Substitutions in an antibody Fv designed against a Segatella copri epimerase/dehydratase

The target is an NAD-dependent epimerase/dehydratase from Segatella copri: MLVSFGSYFEIGENSENRSFSENDLLLSMRRVPNAYCISKRLLSRYFSSVSDKASFLHFILPTIYSEYEDQNRLIPYMLRAIKNGEKLSFTSGEQVRQYLYVDEVPKIIEEAIDRHIPSGIYNIEGNETLSVKQIVCKLLEAYGIQPDVGMFGTAQRQDEGMKILRLDGSKLNSLIDHYCNHTILSVLGKYESFIRQT

The starting Fv, with VH and VL each numbered sequentially along the chain, is: VH: EVQLLESGGGLVQPGGSLRLSCAASGFTFSDYTMSWVRQAPGKGLEWVSVINLDGDLTYYADSVKGRFTISRDNSKNTLYLQMNSLRAEDTAVYYCTTRKLRLYGPPKGYWGQGTLVTVSS VL: DIVMTQSPLSLPVTPGEPASISCRSSQSLLNFFGYQMLDWYLQKPGQSPQLLIYLASKRASGVPDRFSGSGSGTDFTLKISRVEAEDVGVYYCMQLLKYTRTFGQGTKLEIK

Computed backbone of the complex, before any changes:
């Protein structure tokens, strides 16, 4: 059994408030921002083209977060900048992403294998769908700080055309009973511990 | 001019319900975590409940958990407290309040004048 | 919940004399960023509470410099260097480290 991963960035540019199925993702002709996203899109379409000839599970991932993630990612950037007294700078903060804590992924895959789900392509739907602004506000509120509205709109980003990215995970969710136990707020202590070590 | 104006207090029998409202003006309501704080006659301040900016996180004191529901409508700049299964111990002046600890400036914080809830047979 | 304990609960003071109020928490109020998440409030007779001190030691806008806050971790103090008649009321400490905020019992300051 081969296990491989795609990215919901394969959807490409989108401003519609909707969820995307596996077929919606595979048929998307929307523009993607970079070569990494192109390569992920090609990989997912390859698995689609051989679905009747190979045994595989290809999982489309939402945004995965972890206390070990790149320091320039939103959560560690924000926590380190505030702790160091540095000025925060964000885009408009309106882009919406779907989030899943890294430790959920192996549990989902183990259950999928244990239940002998059919070979195919499966979205893994994250348990939190949030804008950048919502995440920033939730993090600040967890520390008793309320946001200043002037924090947003001061930075530029290359992926402005991907305003809303949401997976529809109903295909996988009909076959497994995994319950996600983590939220961004519930794992803040892990980020704190990691930042203190570095 | 900043104002927080509570309303909906009054006399209610034990087991009854009331809905308190707090109308906010003079500041950007949607930027503030909002709380209800109560004070029984002759007693100290007791925190009751808090709600975050967009209303998706709520917390309650153990004394009211399961009976009270905090909510907000940012389009109407209004905070609510639905109080069910009221008890004599819930008799108090209820304050709508907020405090903004700002990352880049002095805090802002506001209190309403309070609305009296009396729970009596 | 974090328990907040104030002392004294009643504080009669002669005008012009100093006053000191203690607040102790059941756990440290220091957050990840190094902030001491403690406020002091004054409720004057017949009025709503008002913020005096935030982050344990910083005066809120419009608060006279005779008010000062100090302390860290679990032990905090509010001091008034020279009590005036308008300082009469009940003083509360409050922790806001957790969303489940809690107040101290209050300290009633009265003029002798």
């Amino acid at each position: 059994m081969l296990v491989s991963f795609g990215s919901y960035f394969e959807i490409g540019e989108n401003s519609e408030n909707r969820s995307f199925s596996e077929n919606d993702l595979l048929l998307s002709m929307r523009r993607v921002p970079n070569a990494y996203c192109i390569s992920k899109r090609l990989l997912s379409r390859y698995f689609s083209s051989v679905s009747d000839k190979a045994s595989f599970l290809h999982f489309i991932l939402p945004t995965i977060y972890s206390e070990y993630e790149d320091q320039n990612r939103l959560i560690p950037y924000m926590l380190r900048a505030i702790k160091n007294g540095e000025k925060l700078s964000f885009t408009s903060g309106e882009q919406v992403r779907q989030y899943l804590y890294v430790d959920e992924v192996p549990k989902i895959i183990e259950e999928a294998i244990d239940r002998h789900i059919p070979s195919g392509i499966y979205n893994i739907e994250g348990n939190e769908t949030l804008s950048v602004k919502q995440i920033v506000c939730k993090l600040l509120e967890a520390y008793g700080i309320q946001p200043d509205v002037g924090m947003f709109g001061t930075a530029q980003r290359q992926d402005e055309g991907m305003k809303i990215l949401r997976l529809d995970g109903s295909k996988l969710n009909s076959l497994i009973d995994h319950y996600c136990n983590h939220t961004i707020l519930s794992v803040l202590g892990k980020y704190e511990s990691f930042i203190r070590q570095t | 001019e900043v104002q927080l104006l509570e309303s909906g207090g009054g006399l209610v029998q034990p087991g009854g319900s009331l809905r308190l409202s707090c109308a906010a003006s003079g500041f950007t309501f949607s930027d503030y975590t909002m709380s209800w704080v109560r004070q029984a006659p002759g007693k100290g301040l007791e925190w009751v409940s808090v709600i975050n900016l967009d209303g998706d996180l709520t917390y309650y004191a153990d004394s009211v958990k399961g009976r009270f529901t905090i909510s907000r409508d940012n389009s109407k700049n209004t905070l609510y407290l639905q109080m069910n299964s009221l008890r004599a111990e819930d008799t108090a002046v209820y304050y709508c309040t907020t405090r903004k600890l700002r990352l880049y400036g002095p805090p802002k914080g506001y209190w309403g004048q309070g609305t009296l809830v009396t729970v009596s047979s | 919940d974090i328990v907040m304990t104030q002392s004294p609960l009643s504080l009669p003071v002669t005008p012009g004399e100093p006053a000191s109020i203690s607040c102790r928490s059941s756990q440290s109020l220091l957050n990840f960023f190094g902030y001491q998440m403690l406020d002091w409030y004054l409720q004057k007779p017949g009025q709503s509470p008002q913020l005096l001190i935030y982050l344990a030691s910083k005066r809120a806008s419009g608060v006279p410099d005779r008010f000062s806050g100090s302390g860290s971790g679990t032990d905090f103090t509010l001091k008034i260097s020279r009590v005036e008649a308008e300082d009469v009321g009940v003083y509360y400490c409050m922790q806001l480290l957790k969303y489940t905020r809690t107040f101290g019992q209050g300290t009633k300051l009265e003029i002798k």

All structures and effects on binding described here, however reasonable they seem, are computed and have not been measured.

Mutant 1. VH receives T to Q at position 33 in CDR-H1, with K to Q at position 100 and L to Y at position 103 in CDR-H3. The mutant ranks about level with the starting Fv, which remains the parent sequence. VH Y103 leaves target I145 but reaches L88 and M151 and hydrogen bonds to the E86 backbone. VH Q100 still lies against target Q146, whereas VH Q33 loses the threonine's hydrogen bond to that residue. Gains and losses may cancel.

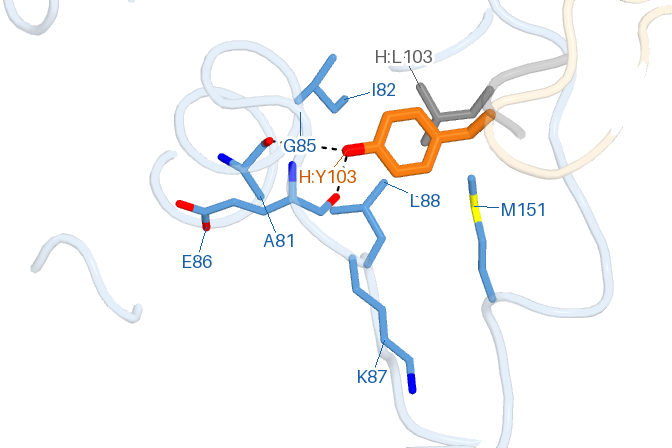
L to Y at VH position 103, with the old side chain in gray, the new one in orange, and target residues including I82, E86, L88 and M151 in blue. The close-ups each come from a single predicted structure, whose polar contacts are dashed; the text follows the consensus of the predictions, so the two can differ.

Mutant 2. With T to L at VH position 33 alone, the modelled interface is of much the same quality. Leucine cannot make the hydroxyl's hydrogen bond to target Q146 and only grazes E141 and Q146, which suggests that the bond contributes little.

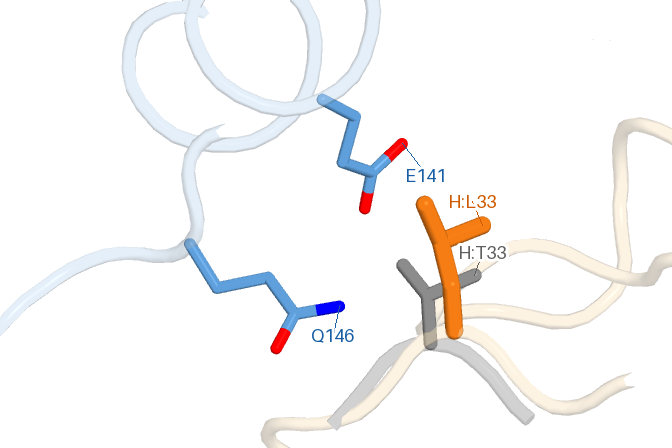
T to L at VH position 33, beside target E141 and Q146.

Mutant 3. L to I at VH position 53 in CDR-H2 is paired with N to Q at VL position 31 in CDR-L1. Predicted binding is essentially unchanged. Like leucine, VH I53 rests on target C137 and E141 and hydrogen bonds to E141 through its backbone. The longer VL Q31 gains a hydrogen bond to the target Y143 backbone, without net benefit to the pair.

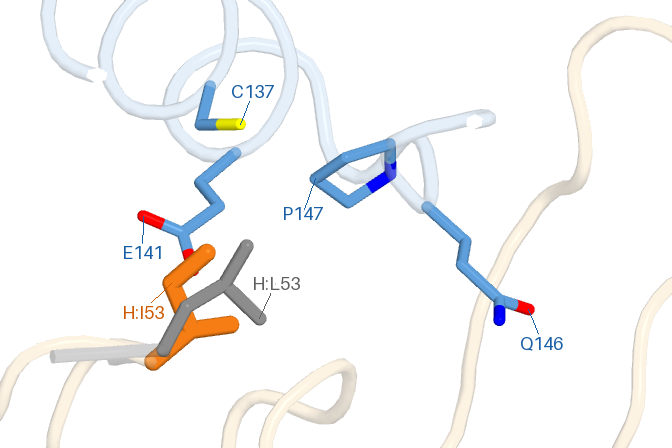
L to I at VH position 53, with target C137, E141, Q146 and P147.

Mutant 4. Combining T to L at VH position 33, K to G at VH position 100 and M to L at VL position 37 in CDR-L1 hardly moves the ranking. VH L33 meets target E141. Glycine gives up most of the lysine's contact with target Q146, but VH Y32 now leans on that residue and may compensate. VL position 37 stays at the fringe of target Y143 and G144.

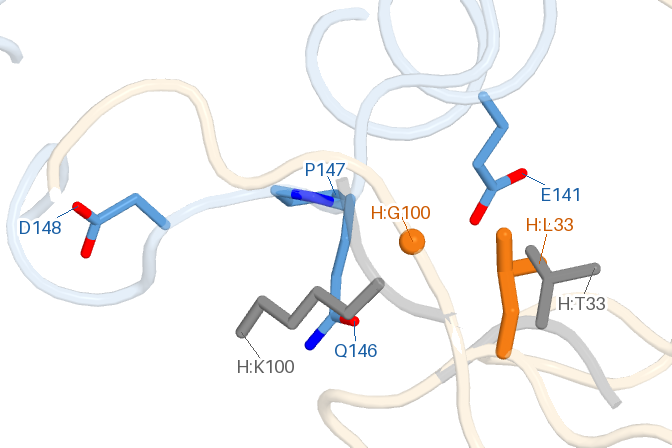
T to L at VH position 33 and K to G at VH position 100, near target E141 and Q146.

Mutant 5. L to I at VH position 53, now on its own, ranks higher and becomes the parent sequence. The packing and backbone hydrogen bond at target E141 persist, while contact with C137 fades, as does that between VH L101 and target G144. These contacts do not explain the gain. Comparison with mutant 3 suggests that VL Q31 offsets the benefit there.

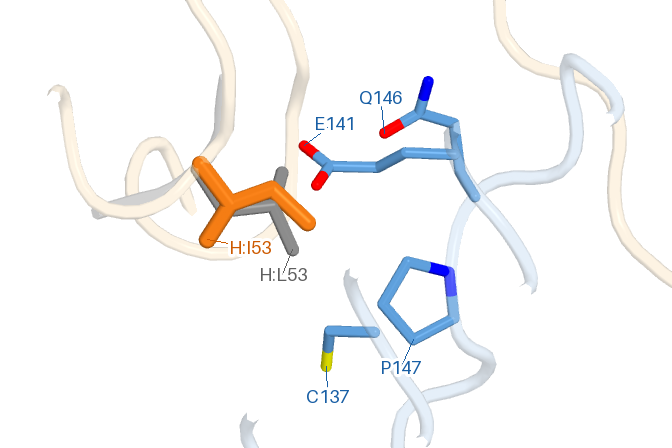
L to I at VH position 53, among target C137, E141, Q146 and P147.

Mutant 6. CDR-H3 takes K to Q at VH position 100 and L to V at VH position 101. The modelled interface improves, and both substitutions are carried forward. VH Q100 settles against target I145 and Q146, where the parent's lysine only brushes Q146. VH V101 keeps the main-chain hydrogen bond with target Q146, extends the pairing to G144 and contacts I145. A β-branched residue favors an extended backbone and may support this strand-like pairing, although neither substitution is tested alone.

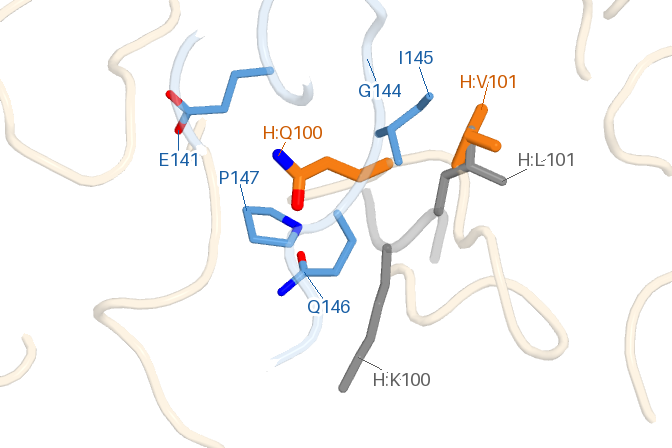
K to Q at VH position 100 and L to V at VH position 101, along target G144, I145 and Q146.

Mutant 7. After F to V at VL position 33 in CDR-L1, the Fv is expected to be a much weaker binder. The parent's ring sits in a largely hydrophobic patch formed by target L79, I82, K83, Y143 and I145. Valine is probably too small to span it, but the mutant cannot be placed reliably on the target, so its contacts are unknown.

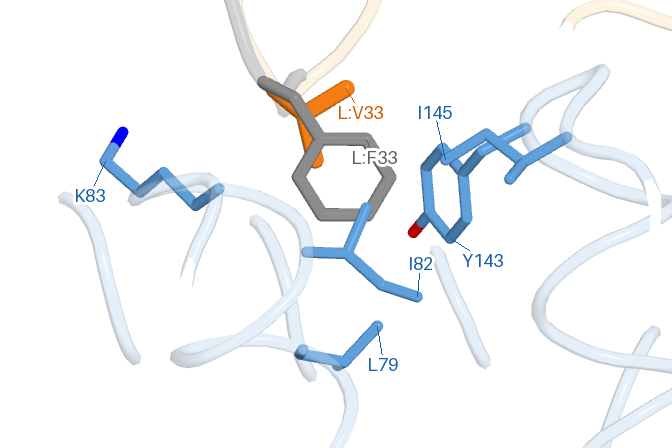
F to V at VL position 33, with target L79, I82, K83, Y143 and I145.

Mutant 8. N to F at VL position 31 together with F to Y at VL position 32 ranks far lower. In the parent, VL N31 only skims target Y143, while VL F32 lies against K83, E192, I195 and R196 and hydrogen bonds to K83 through its backbone. No dependable binding mode emerges for the mutant. Either the added ring or the added hydroxyl could be hard to accommodate.

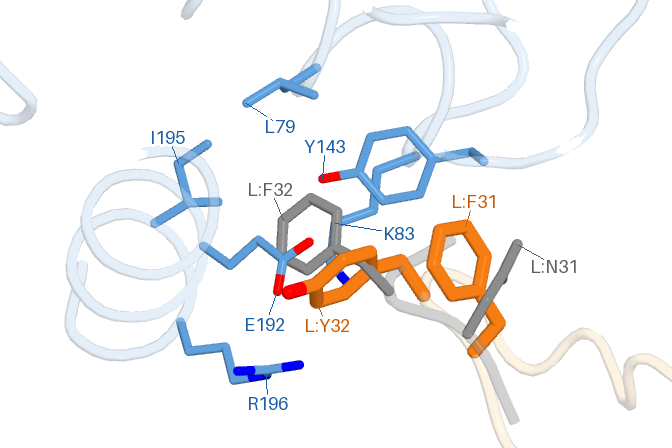
N to F at VL position 31 and F to Y at VL position 32, overlaid on the parent's pose near target K83, Y143, E192, I195 and R196.

Mutant 9. With I to F at VH position 53, the modelled interface deteriorates. Phenylalanine still touches target E141 but loses the backbone hydrogen bond to it, along with the C137 contact that isoleucine makes in the current parent. The rigid ring may push CDR-H2 slightly off this target helix.

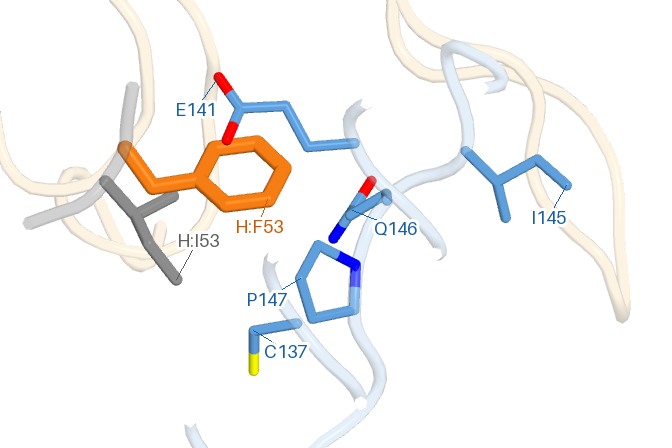
I to F at VH position 53, near target C137, E141 and P147.

Mutant 10. VH receives D to L at position 31 and T to L at position 33 in CDR-H1, plus N to S at position 52 in CDR-H2. This mutant is expected to be a stronger binder and becomes the parent sequence. VH L31 retains the backbone hydrogen bond to target Q146 and adds nonpolar contact with V149. VH L33 packs against target E141, to which the parent's threonine hydrogen bonds, and VH S52 remains peripheral. Nearby, VH D54 gains a salt bridge with target K138, VH Q100 reaches G144, and VH I53 trades C137 for P147, while VH L103 loses M151. Leucine at VH position 33 is neutral in mutant 2, so the gain may depend on its partners or on the newer background.

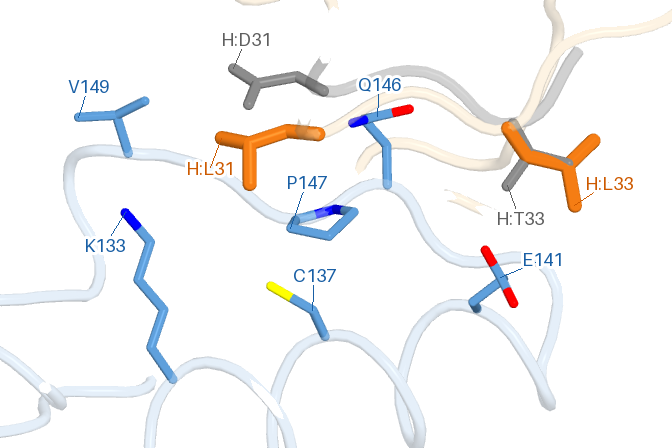
D to L at VH position 31 and T to L at VH position 33, with target E141, Q146 and V149.

Mutant 11. V to I at VH position 101 makes no appreciable difference to the ranking, and valine is retained. Isoleucine, also β-branched, preserves the main-chain pairing with target G144 and Q146 and the contact with I145. A new hydrogen bond from VH Y104 to the target E86 backbone brings no evident advantage.

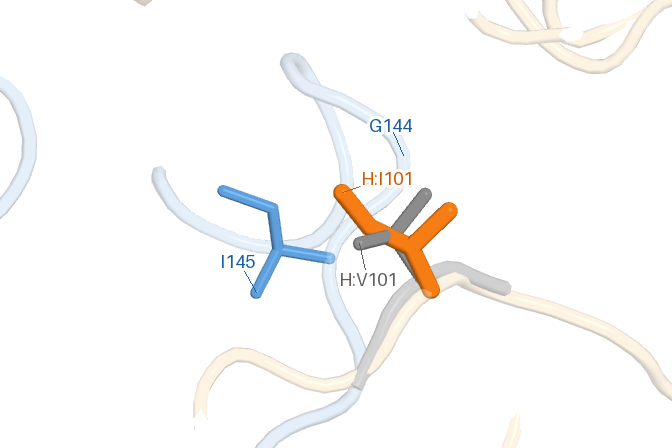
V to I at VH position 101, beside target G144 and I145.

Mutant 12. V to S at VH position 101 ranks far below the parent sequence. Serine still contacts target I145 and pairs with Q146, but the main-chain bond to G144 disappears, and VH Q100 no longer packs against target G144 and I145. Leucine also lacks that bond, whereas valine and isoleucine make it, so a nonpolar β-branched side chain may hold this stretch of loop in shape.

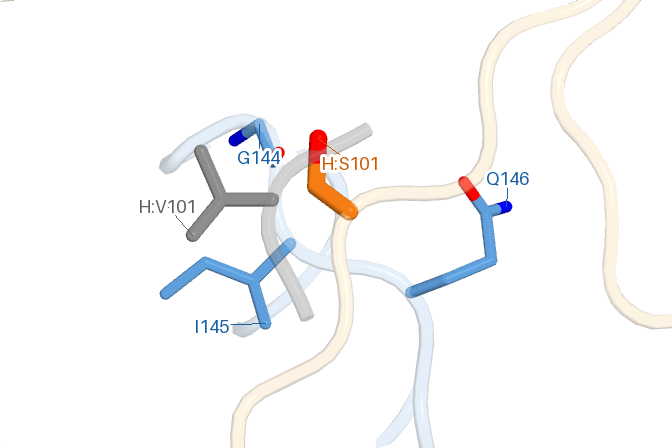
V to S at VH position 101, with target G144, I145 and Q146.

Mutant 13. Y to F at VL position 35 in CDR-L1 leaves predicted binding about where it was. Either ring makes only glancing contact with target I82 and I145, so the hydroxyl appears dispensable.

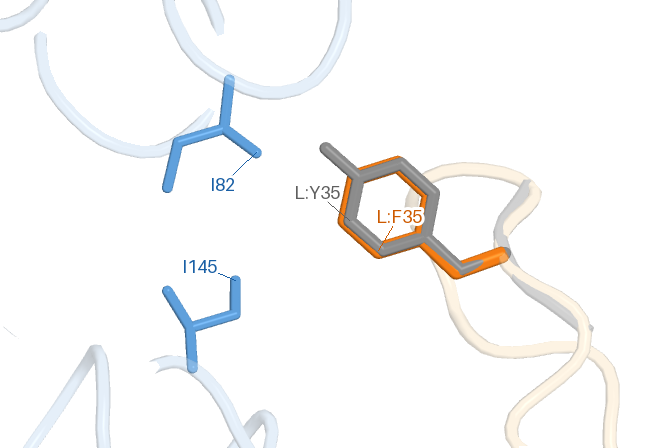
Y to F at VL position 35, near target I82 and I145.

Mutant 14. With I to M at VH position 53, the modelled interface neither improves nor deteriorates noticeably, and isoleucine stays. Methionine maintains the backbone hydrogen bond to target E141 and the packing against E141 and P147, and it also reaches C137. Its flexible chain presumably adapts to a space that phenylalanine fits poorly.

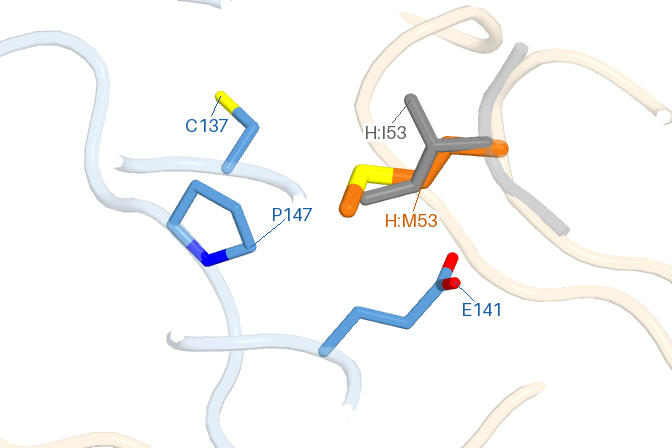
I to M at VH position 53, with target C137, E141 and P147.

Mutant 15. S to Y at VH position 52 is combined with Y to K at VL position 99 in CDR-L3. The modelled interface deteriorates sharply. VL Y99 hydrogen bonds to target E141 and covers E141 and A142, whereas lysine finds no stable partner despite its complementary charge. VH Y52 now lies against target E141, and VH I53 loses both its packing and its hydrogen bond there. The backbone bond to target Q146 also shifts from VH L31 to VH L33. Either substitution could be responsible for unsettling this region.

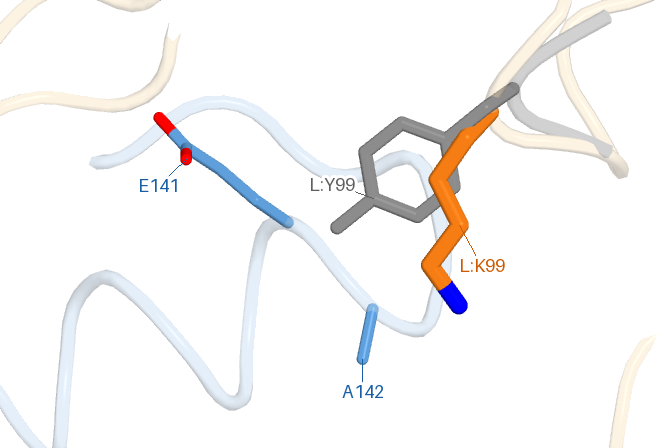
Y to K at VL position 99, beside target E141 and A142.

Mutant 16. An Fv with L to V at VH position 31 and S to N at VH position 52 is expected to be a far weaker binder. VH V31 loses the contact with target V149 and the backbone hydrogen bond to Q146. VH N52 gains a hydrogen bond to target E141, but VH L33, I53 and Q100 slip away from target E141, P147 and G144, respectively. Earlier parents tolerate this asparagine, which casts suspicion on the shorter valine, though asparagine may fit less well beside VH L33.

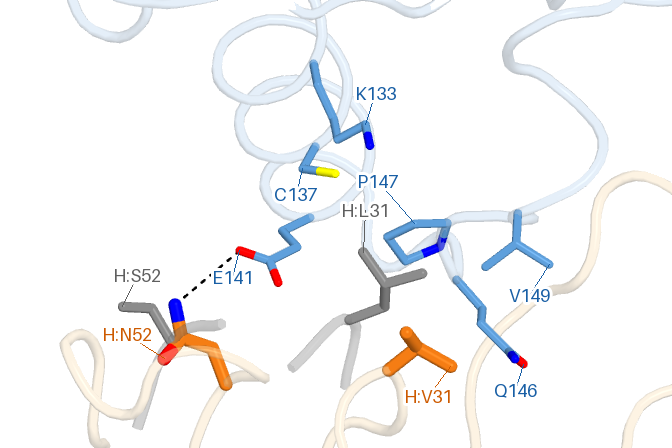
L to V at VH position 31 and S to N at VH position 52, near target E141, Q146, P147 and V149.

Mutant 17. Q to G at VH position 100 with F to K at VL position 33 ranks much lower. The mutant yields no trustworthy model of the complex. It removes both the glutamine that lies along target G144, I145 and Q146 and the ring seated among L79, I82 and Y143. Glycine is tolerated in the different background of mutant 4, while loss of the ring is costly in mutant 7, so a lysine at the hydrophobic patch is the likelier cause.

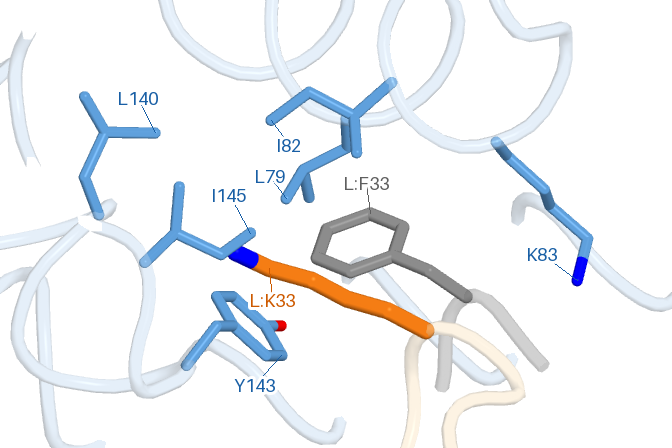
F to K at VL position 33, overlaid on the parent's pose with target L79, I82, K83, Y143 and I145.

The best design is mutant 10, which ranks far higher than the starting Fv. It carries VH L31, L33, S52, I53, Q100 and V101, with VL unchanged: VH: EVQLLESGGGLVQPGGSLRLSCAASGFTFSLYLMSWVRQAPGKGLEWVSVISIDGDLTYYADSVKGRFTISRDNSKNTLYLQMNSLRAEDTAVYYCTTRQVRLYGPPKGYWGQGTLVTVSS VL: DIVMTQSPLSLPVTPGEPASISCRSSQSLLNFFGYQMLDWYLQKPGQSPQLLIYLASKRASGVPDRFSGSGSGTDFTLKISRVEAEDVGVYYCMQLLKYTRTFGQGTKLEIK

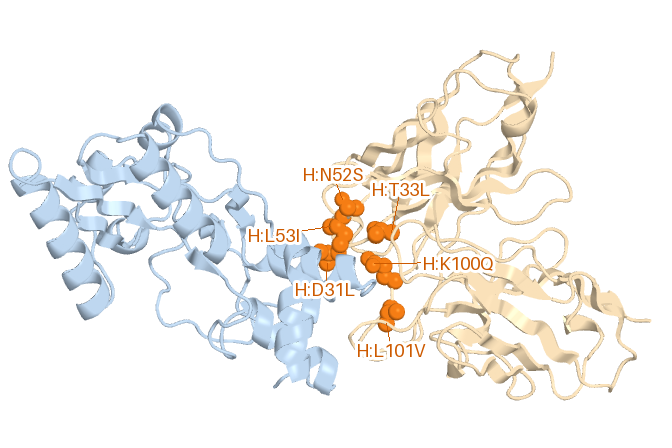
The final complex, with the target in pale blue, the Fv in pale orange and the side chains that differ from the start as orange spheres.

The predictions favor a binder that pairs its backbone with the target loop from G144 to Q146 and covers the adjoining hydrophobic patch. For the loop, they prefer valine or isoleucine at VH position 101, with VH Q100 packed alongside. For the patch around target L79, I82, Y143 and I145, they prefer phenylalanine at VL position 33, next to VL F32 on target K83 and I195.

Around target E141, the favored arrangement has tyrosine at VL position 99 and isoleucine or methionine at VH position 53, whose backbone bonds to the glutamate. VH L31, L33 and S52 are favored as a set, with VH L31 reaching target V149, while the acidic VH D54 and D56 pair with target K138.

The models disfavor serine at VH position 101, phenylalanine at VH position 53 and loss of the ring at VL position 33. On the evidence of paired substitutions only, they also disfavor enlarging VL positions 31 and 32, combining VH Y52 with VL K99, and combining VH V31 with VH N52. Extra hydrogen bonds at the rim bring no clear predicted gain, so preserving the main-chain pairing and the nonpolar fit appears to matter more.